Editing a nanobody against ORF12L of Cyprinid herpesvirus 3

The surface of ORF12L that this nanobody covers is a patchwork of short strands and loops, with prolines and small side chains set among polar ones. The protein comes from Cyprinid herpesvirus 3, and the sequence shown may be just one domain of it. None of these binders has been made or assayed, so all structures and binding effects are computed.

Target sequence: MKLLVILGLGLCYLAVQAKPTRHSSCGETEYYETELQKCCQKCQPGTKFKSVCTKDSPTVCEACVAGSTYSATHNYYENCFSCDKCSGGRKVVKEQCTPTKNTVCGCQGDYEMKTVGGTNMCRKPKRS

Starting nanobody: EVQLVESGGGLVQAGGSLRLSCVASGIDISTHFMAWYRQPPGNERDWVATITGTFTLYADSVKGRFTVSRDNAKNTLYLQMNSLEPEDTATYYCWDNNSPIWGQGTLVTVSS

Predicted starting complex, target first:
Amino acid sequence: MKLLVILGLGLCYLAVQAKPTRHSSCGETEYYETELQKCCQKCQPGTKFKSVCTKDSPTVCEACVAGSTYSATHNYYENCFSCDKCSGGRKVVKEQCTPTKNTVCGCQGDYEMKTVGGTNMCRKPKRS
Amino acid sequence: EVQLVESGGGLVQAGGSLRLSCVASGIDISTHFMAWYRQPPGNERDWVATITGTFTLYADSVKGRFTVSRDNAKNTLYLQMNSLEPEDTATYYCWDNNSPIWGQGTLVTVSS
């Protein structure tokens, strides 16, 4: 009967200790791993975090989905960000999403991108 | 036994080229997330390039000079290194993220 309790406690303990942290002695592209007491490299742009470094491996990362998700920074985020679809009135794709860079949206014709109430919209410029 | 074996290292003049190979045995690497790392003398192992099933990534210091590729028929990962600089001197390691395992490394020395 103690075996299930021991395994349950062990799993909880390991899960709590598996998170990367920021530390002043680590570089901007690094995080601190407390069990190793060392700085490890974050995941590169175009990838997301899966598990911390070990004595025998670098940080384990997973690729973003080309054309669908991206990650623009060195990171330890467990998810890539969704690519913008440029949906909505008169929006067009100016630059396609890549694993390292979000979609760049623009406007059709002589319309210009304006931020109105925190939302980007294509608006016709004022006549001079 | 699952192994990665690097080869193709050696001594080369600055401005020269080398092609490194990483032959995998005991596993099929055709869609694996794999990478090249390098360890300059007296330094830690640094990331160089990554290949996934759909794209490649490069460290800023090697962009435009190095190309990572894979030949699935030969179960082999390559690193083409052009315009080599003395700062590229290091032991180069192949890494398979999916296993995970390291290769044993191949030494590249770039003379000025």

Residues are numbered sequentially along each chain, without an antibody numbering scheme. In the starting model, the binder's Phe33 in CDR1 lies across the target's Thr47, Cys61, Glu62 and Ala63. From CDR2, Thr52 and Phe55 also meet Ala63, and Phe55 reaches the target's Pro99. The binder's Tyr37, Trp95 and Trp102 gather around the target's Pro58, while its Trp47 rests on Gln44. Its Asn97 and Trp102 hydrogen bond to the target backbone at Cys61 and Asp56, respectively. Each candidate is built on the running best and compared with it, and edits always refer to binder residues.

The first candidate changes proline 100 to threonine in CDR3, and it is predicted to bind better. Neither side chain holds a steady contact with the target, so the contacts do not explain the gain. Removing the proline ring may let the loop settle differently, but that is conjecture. This becomes the running best.

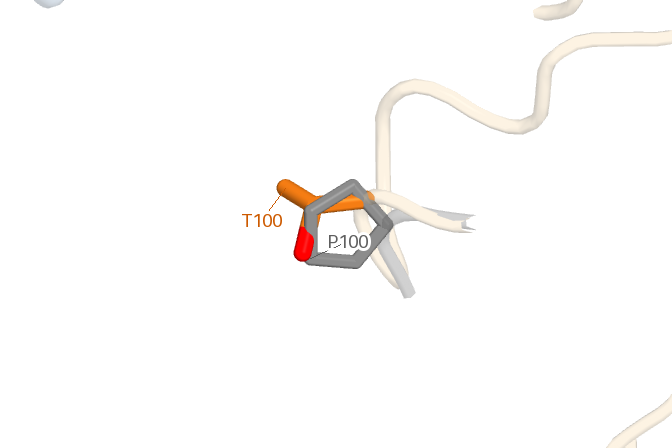
Proline 100 to threonine, with no target residue near enough to draw; close-ups show the old side chain in gray, the new one in orange and target residues in blue. These views use one predicted model apiece and draw its polar contacts as dashes; the text follows the consensus of the predictions, so the two can differ.

With phenylalanine 33 to leucine in CDR1, the modelled interaction gets weaker. Leucine keeps the target's Glu62 and Ala63 but loses Thr47 and Cys61. In these surroundings the smaller side chain apparently covers less of the strand surface than the flat ring does. The running best keeps Phe33.

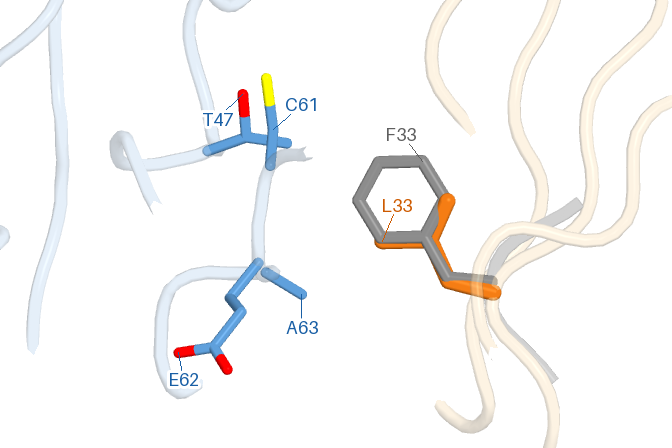
Phenylalanine 33 to leucine beside the target's Thr47, Cys61, Glu62 and Ala63.

Combining phenylalanine 33 to tyrosine with two CDR2 edits, threonine 52 to alanine and phenylalanine 55 to leucine, gives a candidate expected to be a much weaker binder. It has no reliable placement on the target, so there are no new contacts to read. All three original residues touch the target's Ala63, and adding a hydroxyl to one while shrinking the others may unsettle that shared patch. The edits are dropped.

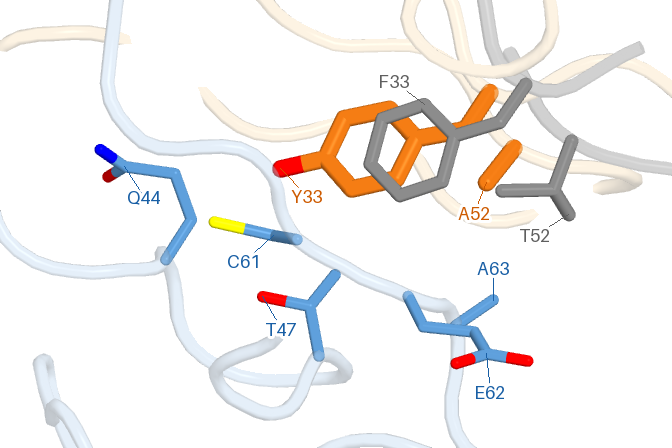
Phenylalanine 33 to tyrosine and threonine 52 to alanine, with the target's Gln44, Thr47, Cys61, Glu62 and Ala63.

Next come phenylalanine 55 to tyrosine and leucine 57 to asparagine in CDR2, with asparagine 97 to leucine in CDR3. Predicted affinity is far lower, and the docking is uncertain. In the running best, Phe55 lies against the target's Gly46, Ala63 and Pro99, while Leu57 only grazes the surface. Leucine at 97 cannot make a side-chain hydrogen bond to the backbone of the target's Cys61, which is one plausible cost among three simultaneous changes.

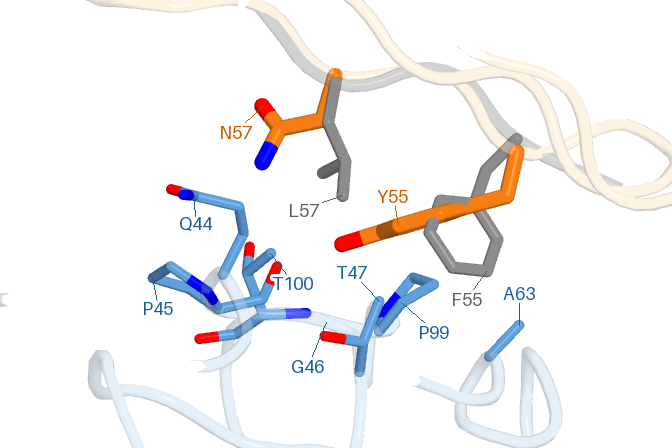
Phenylalanine 55 to tyrosine and leucine 57 to asparagine, laid onto the earlier pose near the target's Gln44, Pro45, Gly46, Ala63 and Pro99.

Threonine 52 to valine, on its own, is predicted to bind much worse. The threonine sits against the target's Ala63, whereas the valine variant finds no convincing pose. The two side chains are almost the same shape, with a methyl replacing a hydroxyl, and the contacts do not account for so large an effect. Thr52 stays.

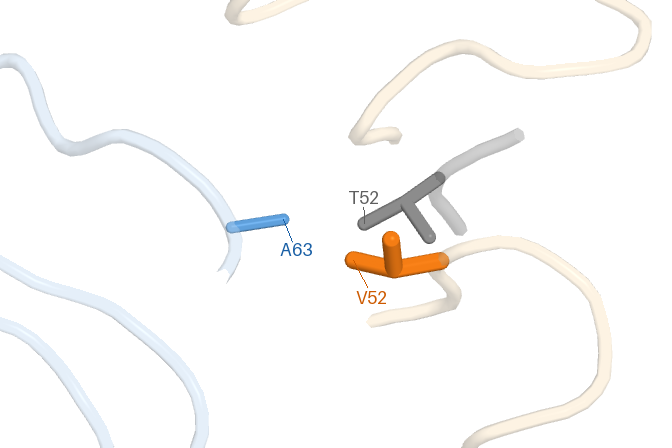
Threonine 52 to valine next to the target's Ala63.

Another candidate takes threonine 52 to asparagine, threonine 54 to tyrosine and asparagine 97 to aspartate, and the modelled interaction gets far weaker. Again no pose can be trusted. The binder's Thr54, in CDR2, only brushes the target's Ala66, but Thr52 and Asn97 both make steady contacts. Aspartate resembles asparagine yet normally cannot donate a hydrogen bond, so it may be a poor partner for the target backbone at Cys61. No edit can be singled out, and none is kept.

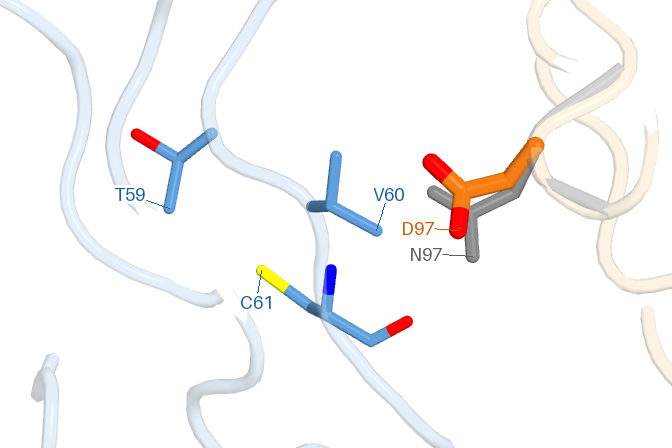
Asparagine 97 to aspartate, laid onto the earlier pose beside the target's Thr59, Val60 and Cys61.

Pairing phenylalanine 33 to leucine with phenylalanine 55 to glutamate leaves predicted affinity much lower. Both rings that flank the target's Ala63 are gone, and the binder's position becomes doubtful. A charge is being introduced where a ring lay on nonpolar surface, which would be costly unless it found polar partners.

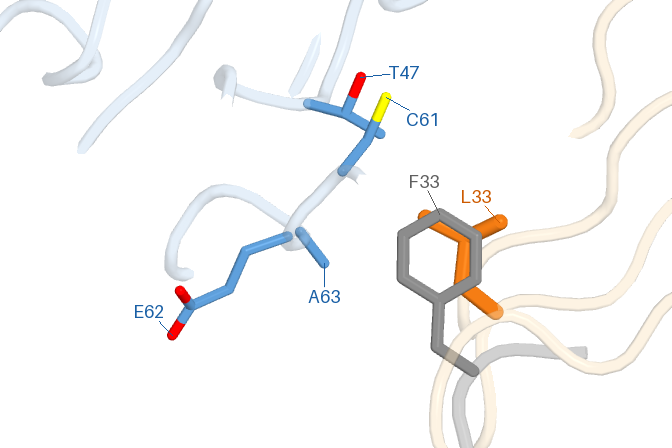
Phenylalanine 33 to leucine, with the target's Thr47, Cys61, Glu62 and Ala63.

When phenylalanine 55 to glutamate comes with leucine 57 to valine, the candidate is expected to be a far weaker binder. Here the pose shifts. Glu55 only skims the target's Pro45 and Thr100, and Val57 settles on Gln44. The binder's Trp47, Thr50 and Asn97 gain packing against Gln41, Gln44 and Cys61, respectively, but its Phe33 leaves Glu62 and Ala63, and its Thr52 also leaves Ala63. The new contacts seem not to repay the lost ones, and the running best stands.

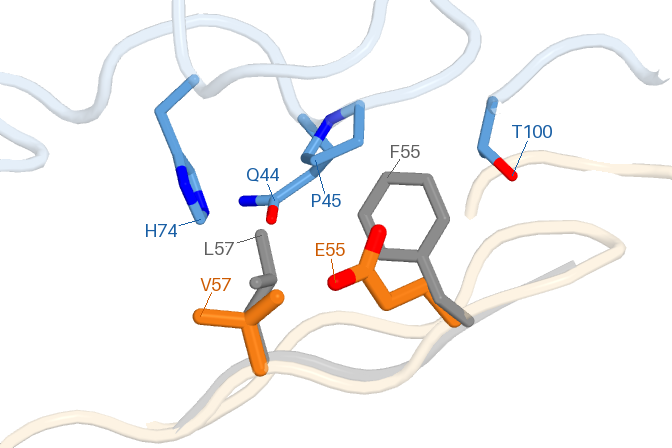
Phenylalanine 55 to glutamate and leucine 57 to valine, with the old binder laid onto the new pose near the target's Gln44, Pro45, His74 and Thr100.

Threonine 52 to valine together with phenylalanine 55 to glutamate is predicted to bind far worse. Both original side chains rest on the target's Ala63, and without them no dependable complex emerges. In this background, glutamate does not rescue the valine edit.

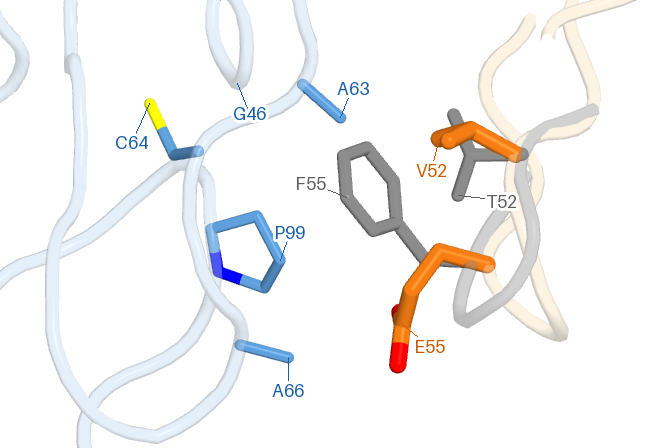
Threonine 52 to valine and phenylalanine 55 to glutamate, laid onto the earlier pose by the target's Gly46, Ala63, Cys64, Ala66 and Pro99.

With phenylalanine 33 to tyrosine, threonine 54 to leucine and leucine 57 to valine, the modelled interaction gets much weaker. The binder moves, so that Tyr33 covers the target's Gln44, Thr47 and Cys61 but no longer Glu62 or Ala63. Leu54 reaches the target's Pro99, Val57 and Thr50 meet Gln44, Trp47 meets Gln41, and Phe55 picks up Pro45. Meanwhile Thr52 and Phe55 both lose Ala63. As in the earlier shift, fresh contacts do not ensure a better predicted fit, and these edits are discarded.

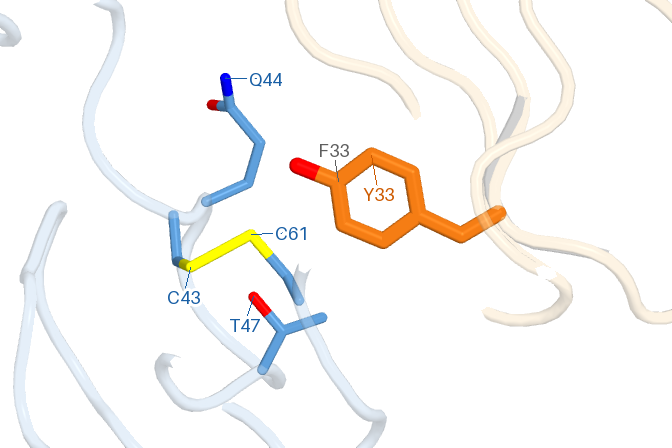
Phenylalanine 33 to tyrosine, with the old binder laid onto the new pose beside the target's Cys43, Gln44, Thr47 and Cys61.

For threonine 52 to isoleucine alone, predicted affinity is far lower. Isoleucine still touches the target's Ala63, but the binder's Phe33 and Phe55 both lose it. The larger side chain probably keeps its own contact at its neighbours' expense. So far, every replacement of Thr52 between these two rings has come with a large predicted loss.

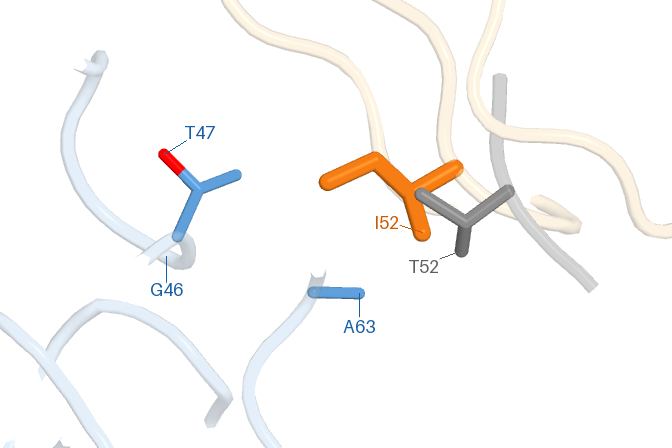
Threonine 52 to isoleucine among the target's Gly46, Thr47 and Ala63.

Phenylalanine 33 to leucine now appears with leucine 57 to valine, and the pair is predicted to bind better. Leu33 keeps only the target's Ala63, which the binder's Thr52 now scarcely touches. Val57, however, sits steadily on the target's Pro45, where leucine made only glancing contact. Since Leu33 alone lowers predicted affinity, the valine makes the difference here, perhaps by letting CDR2 seat against the proline. It has not been enough in the candidates with an aromatic ring at 33. Both edits enter the running best.

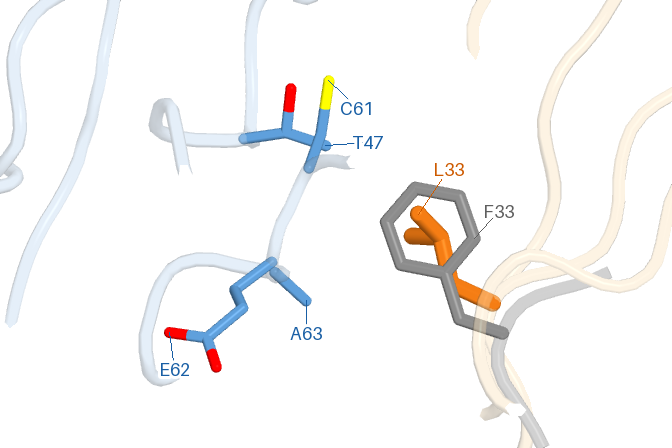
Phenylalanine 33 to leucine against the target's Thr47, Cys61, Glu62 and Ala63.

On that background, isoleucine 29 to valine in CDR1, threonine 52 to valine and phenylalanine 55 to glutamate give a candidate expected to be a stronger binder. Position 29 has no steady target contact before or after. Val52 now lies on the target's Gly46 and Pro99, the surface Phe55 had covered. Glu55 packs against the target's Thr98 and Thr100 and hydrogen bonds to both, including the backbone of Thr100. Elsewhere, the binder's Thr50 gains the target's Gln44 and the binder's Thr100 gains Val60, while Trp95 lets go of Ser57.

This looks like a division of labour, with valine taking the nonpolar patch and the carboxylate finding hydrogen-bond donors. The same two CDR2 edits were predicted to be very damaging earlier, so they appear to depend on some combination of Leu33, Val57 and Val29. All three new edits are carried forward, with the credit undivided.

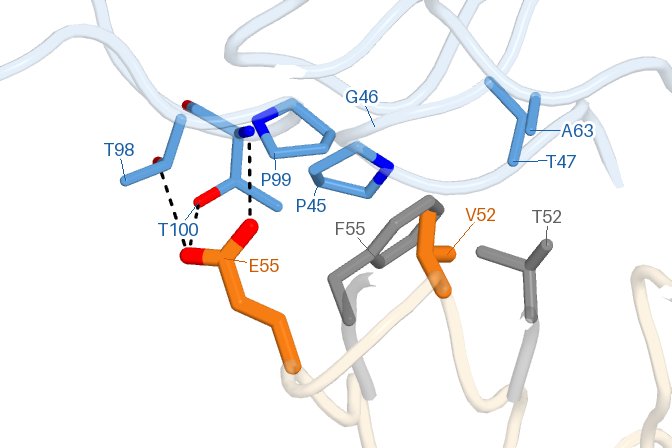
Threonine 52 to valine and phenylalanine 55 to glutamate, with the target's Gly46, Ala63, Thr98, Pro99 and Thr100.

Threonine 31 to serine, in CDR1, leaves predicted affinity essentially unchanged. Neither residue engages the target steadily, so the missing methyl has little to affect. The running best retains threonine.

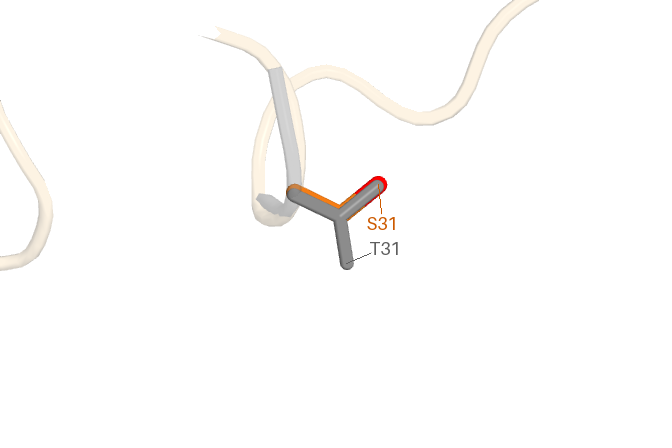
Threonine 31 to serine, with no target residue close enough to show.

Changing leucine 33 to threonine, threonine 50 to valine and glutamate 55 to glycine makes the modelled interaction far weaker, with no credible pose. In the running best, Leu33 now covers the target's Thr47, Cys61 and Glu62, and Thr50 in CDR2 hydrogen bonds to Gln44. Valine lacks the hydroxyl for that bond, glycine removes the carboxylate that meets the target's threonines, and threonine offers less nonpolar surface than leucine. Any of these could contribute, and all are rejected.

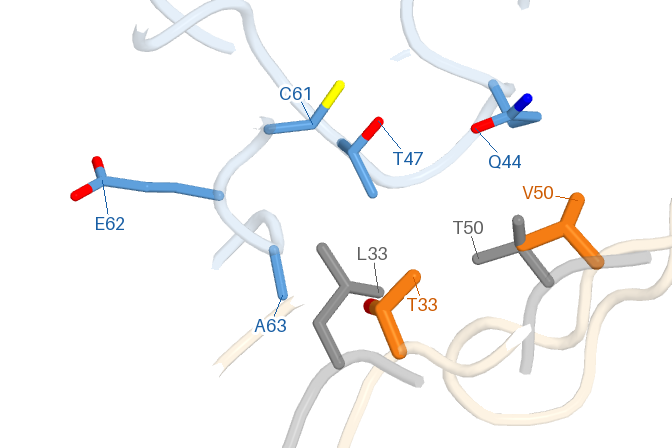
Leucine 33 to threonine and threonine 50 to valine, near the target's Gln44, Thr47, Cys61, Glu62 and Ala63.

The candidate with glutamate 55 to tyrosine and valine 57 to serine is predicted to bind much worse. Tyr55 lies on the target's Gln44 and Pro45, giving up the hydrogen bonds to Thr98 and Thr100. Ser57 loses Pro45 and only brushes Gln44 and His74. The effects spread, as the binder's Leu33 loses Cys61 and Glu62 and its Trp47 loses His74. The CDR2 pair therefore seems to help position the rest of the interface, and it stays as it was.

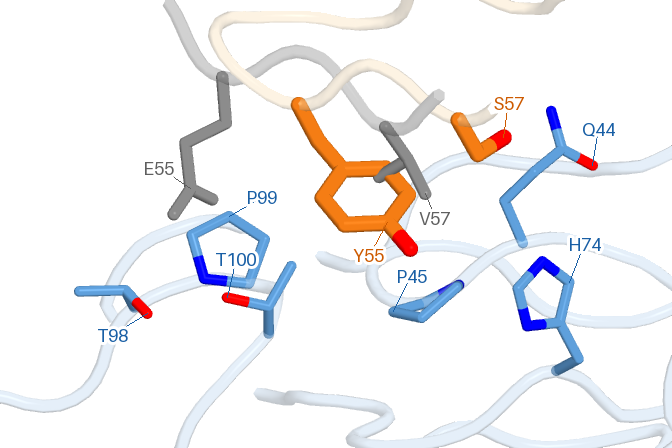
Glutamate 55 to tyrosine and valine 57 to serine, with the target's Gln44, Pro45, His74, Thr98, Pro99 and Thr100.

Leucine 33 to phenylalanine restores the original residue, and the result is expected to be a much weaker binder. The ring touches the same target residues as leucine, Thr47, Cys61 and Glu62, but CDR2 changes. Val52 trades the target's Pro99 for Ala63, Thr50 loses its hydrogen bond to Gln44, and Glu55 loses its bond to Thr98. The bulk that suited the original CDR2 apparently holds the remodelled loop out of place. Leu33 stays.

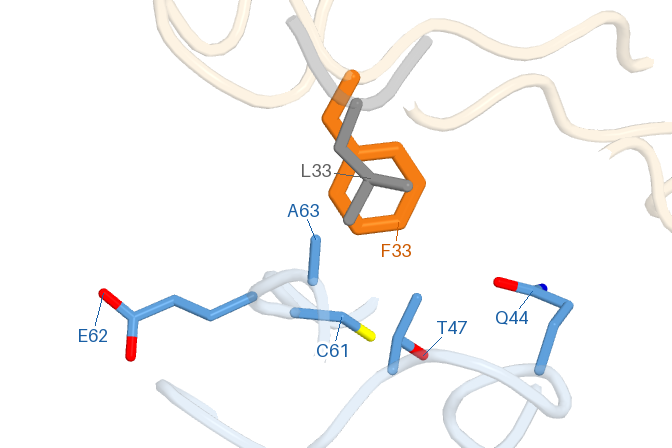
Leucine 33 to phenylalanine beside the target's Gln44, Thr47, Cys61, Glu62 and Ala63.

The best design overall thus carries Val29, Leu33, Val52, Glu55, Val57 and Thr100. It is predicted to bind far better than the starting nanobody, and its interface is modelled with confidence.

Final nanobody: EVQLVESGGGLVQAGGSLRLSCVASGIDVSTHLMAWYRQPPGNERDWVATIVGTETVYADSVKGRFTVSRDNAKNTLYLQMNSLEPEDTATYYCWDNNSTIWGQGTLVTVSS

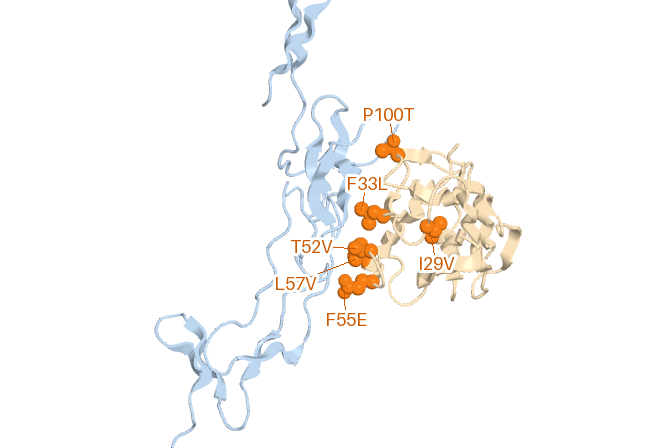
The final complex, with the target in pale blue, the binder in pale orange and side chains that differ from the start as orange spheres.

For this target, the predictions favor compact nonpolar side chains bordered by well-placed hydrogen bonds. They favor the binder's Leu33 on the target's Thr47, Cys61 and Glu62, Val52 on Gly46 and Pro99, and Val57 on Pro45. Around these, the binder's Glu55 supplies an acceptor for the target's Thr98 and Thr100, and its Thr50 a hydroxyl for Gln44. Threonine at binder position 100 is also favored, and ends up against the target's Val60.

The rest of the modelled interface comes from unchanged residues, whose individual contributions are untested. The binder's Tyr37, Trp95 and Trp102 surround the target's Pro58, and its Trp47 covers Gln41, Gln44 and His74. Its Asn97 and Trp102 bond to the target backbone, and its framework Glu44 forms a salt bridge with Lys38.

The predictions argue against an aromatic ring at binder position 33 once CDR2 is remodelled, and against combinations that strip the polar groups from 50, 55 or 97. Above all, they favor treating positions 33, 52, 55 and 57 as a set, since residues that raise predicted affinity together can lower it sharply when introduced without their partners.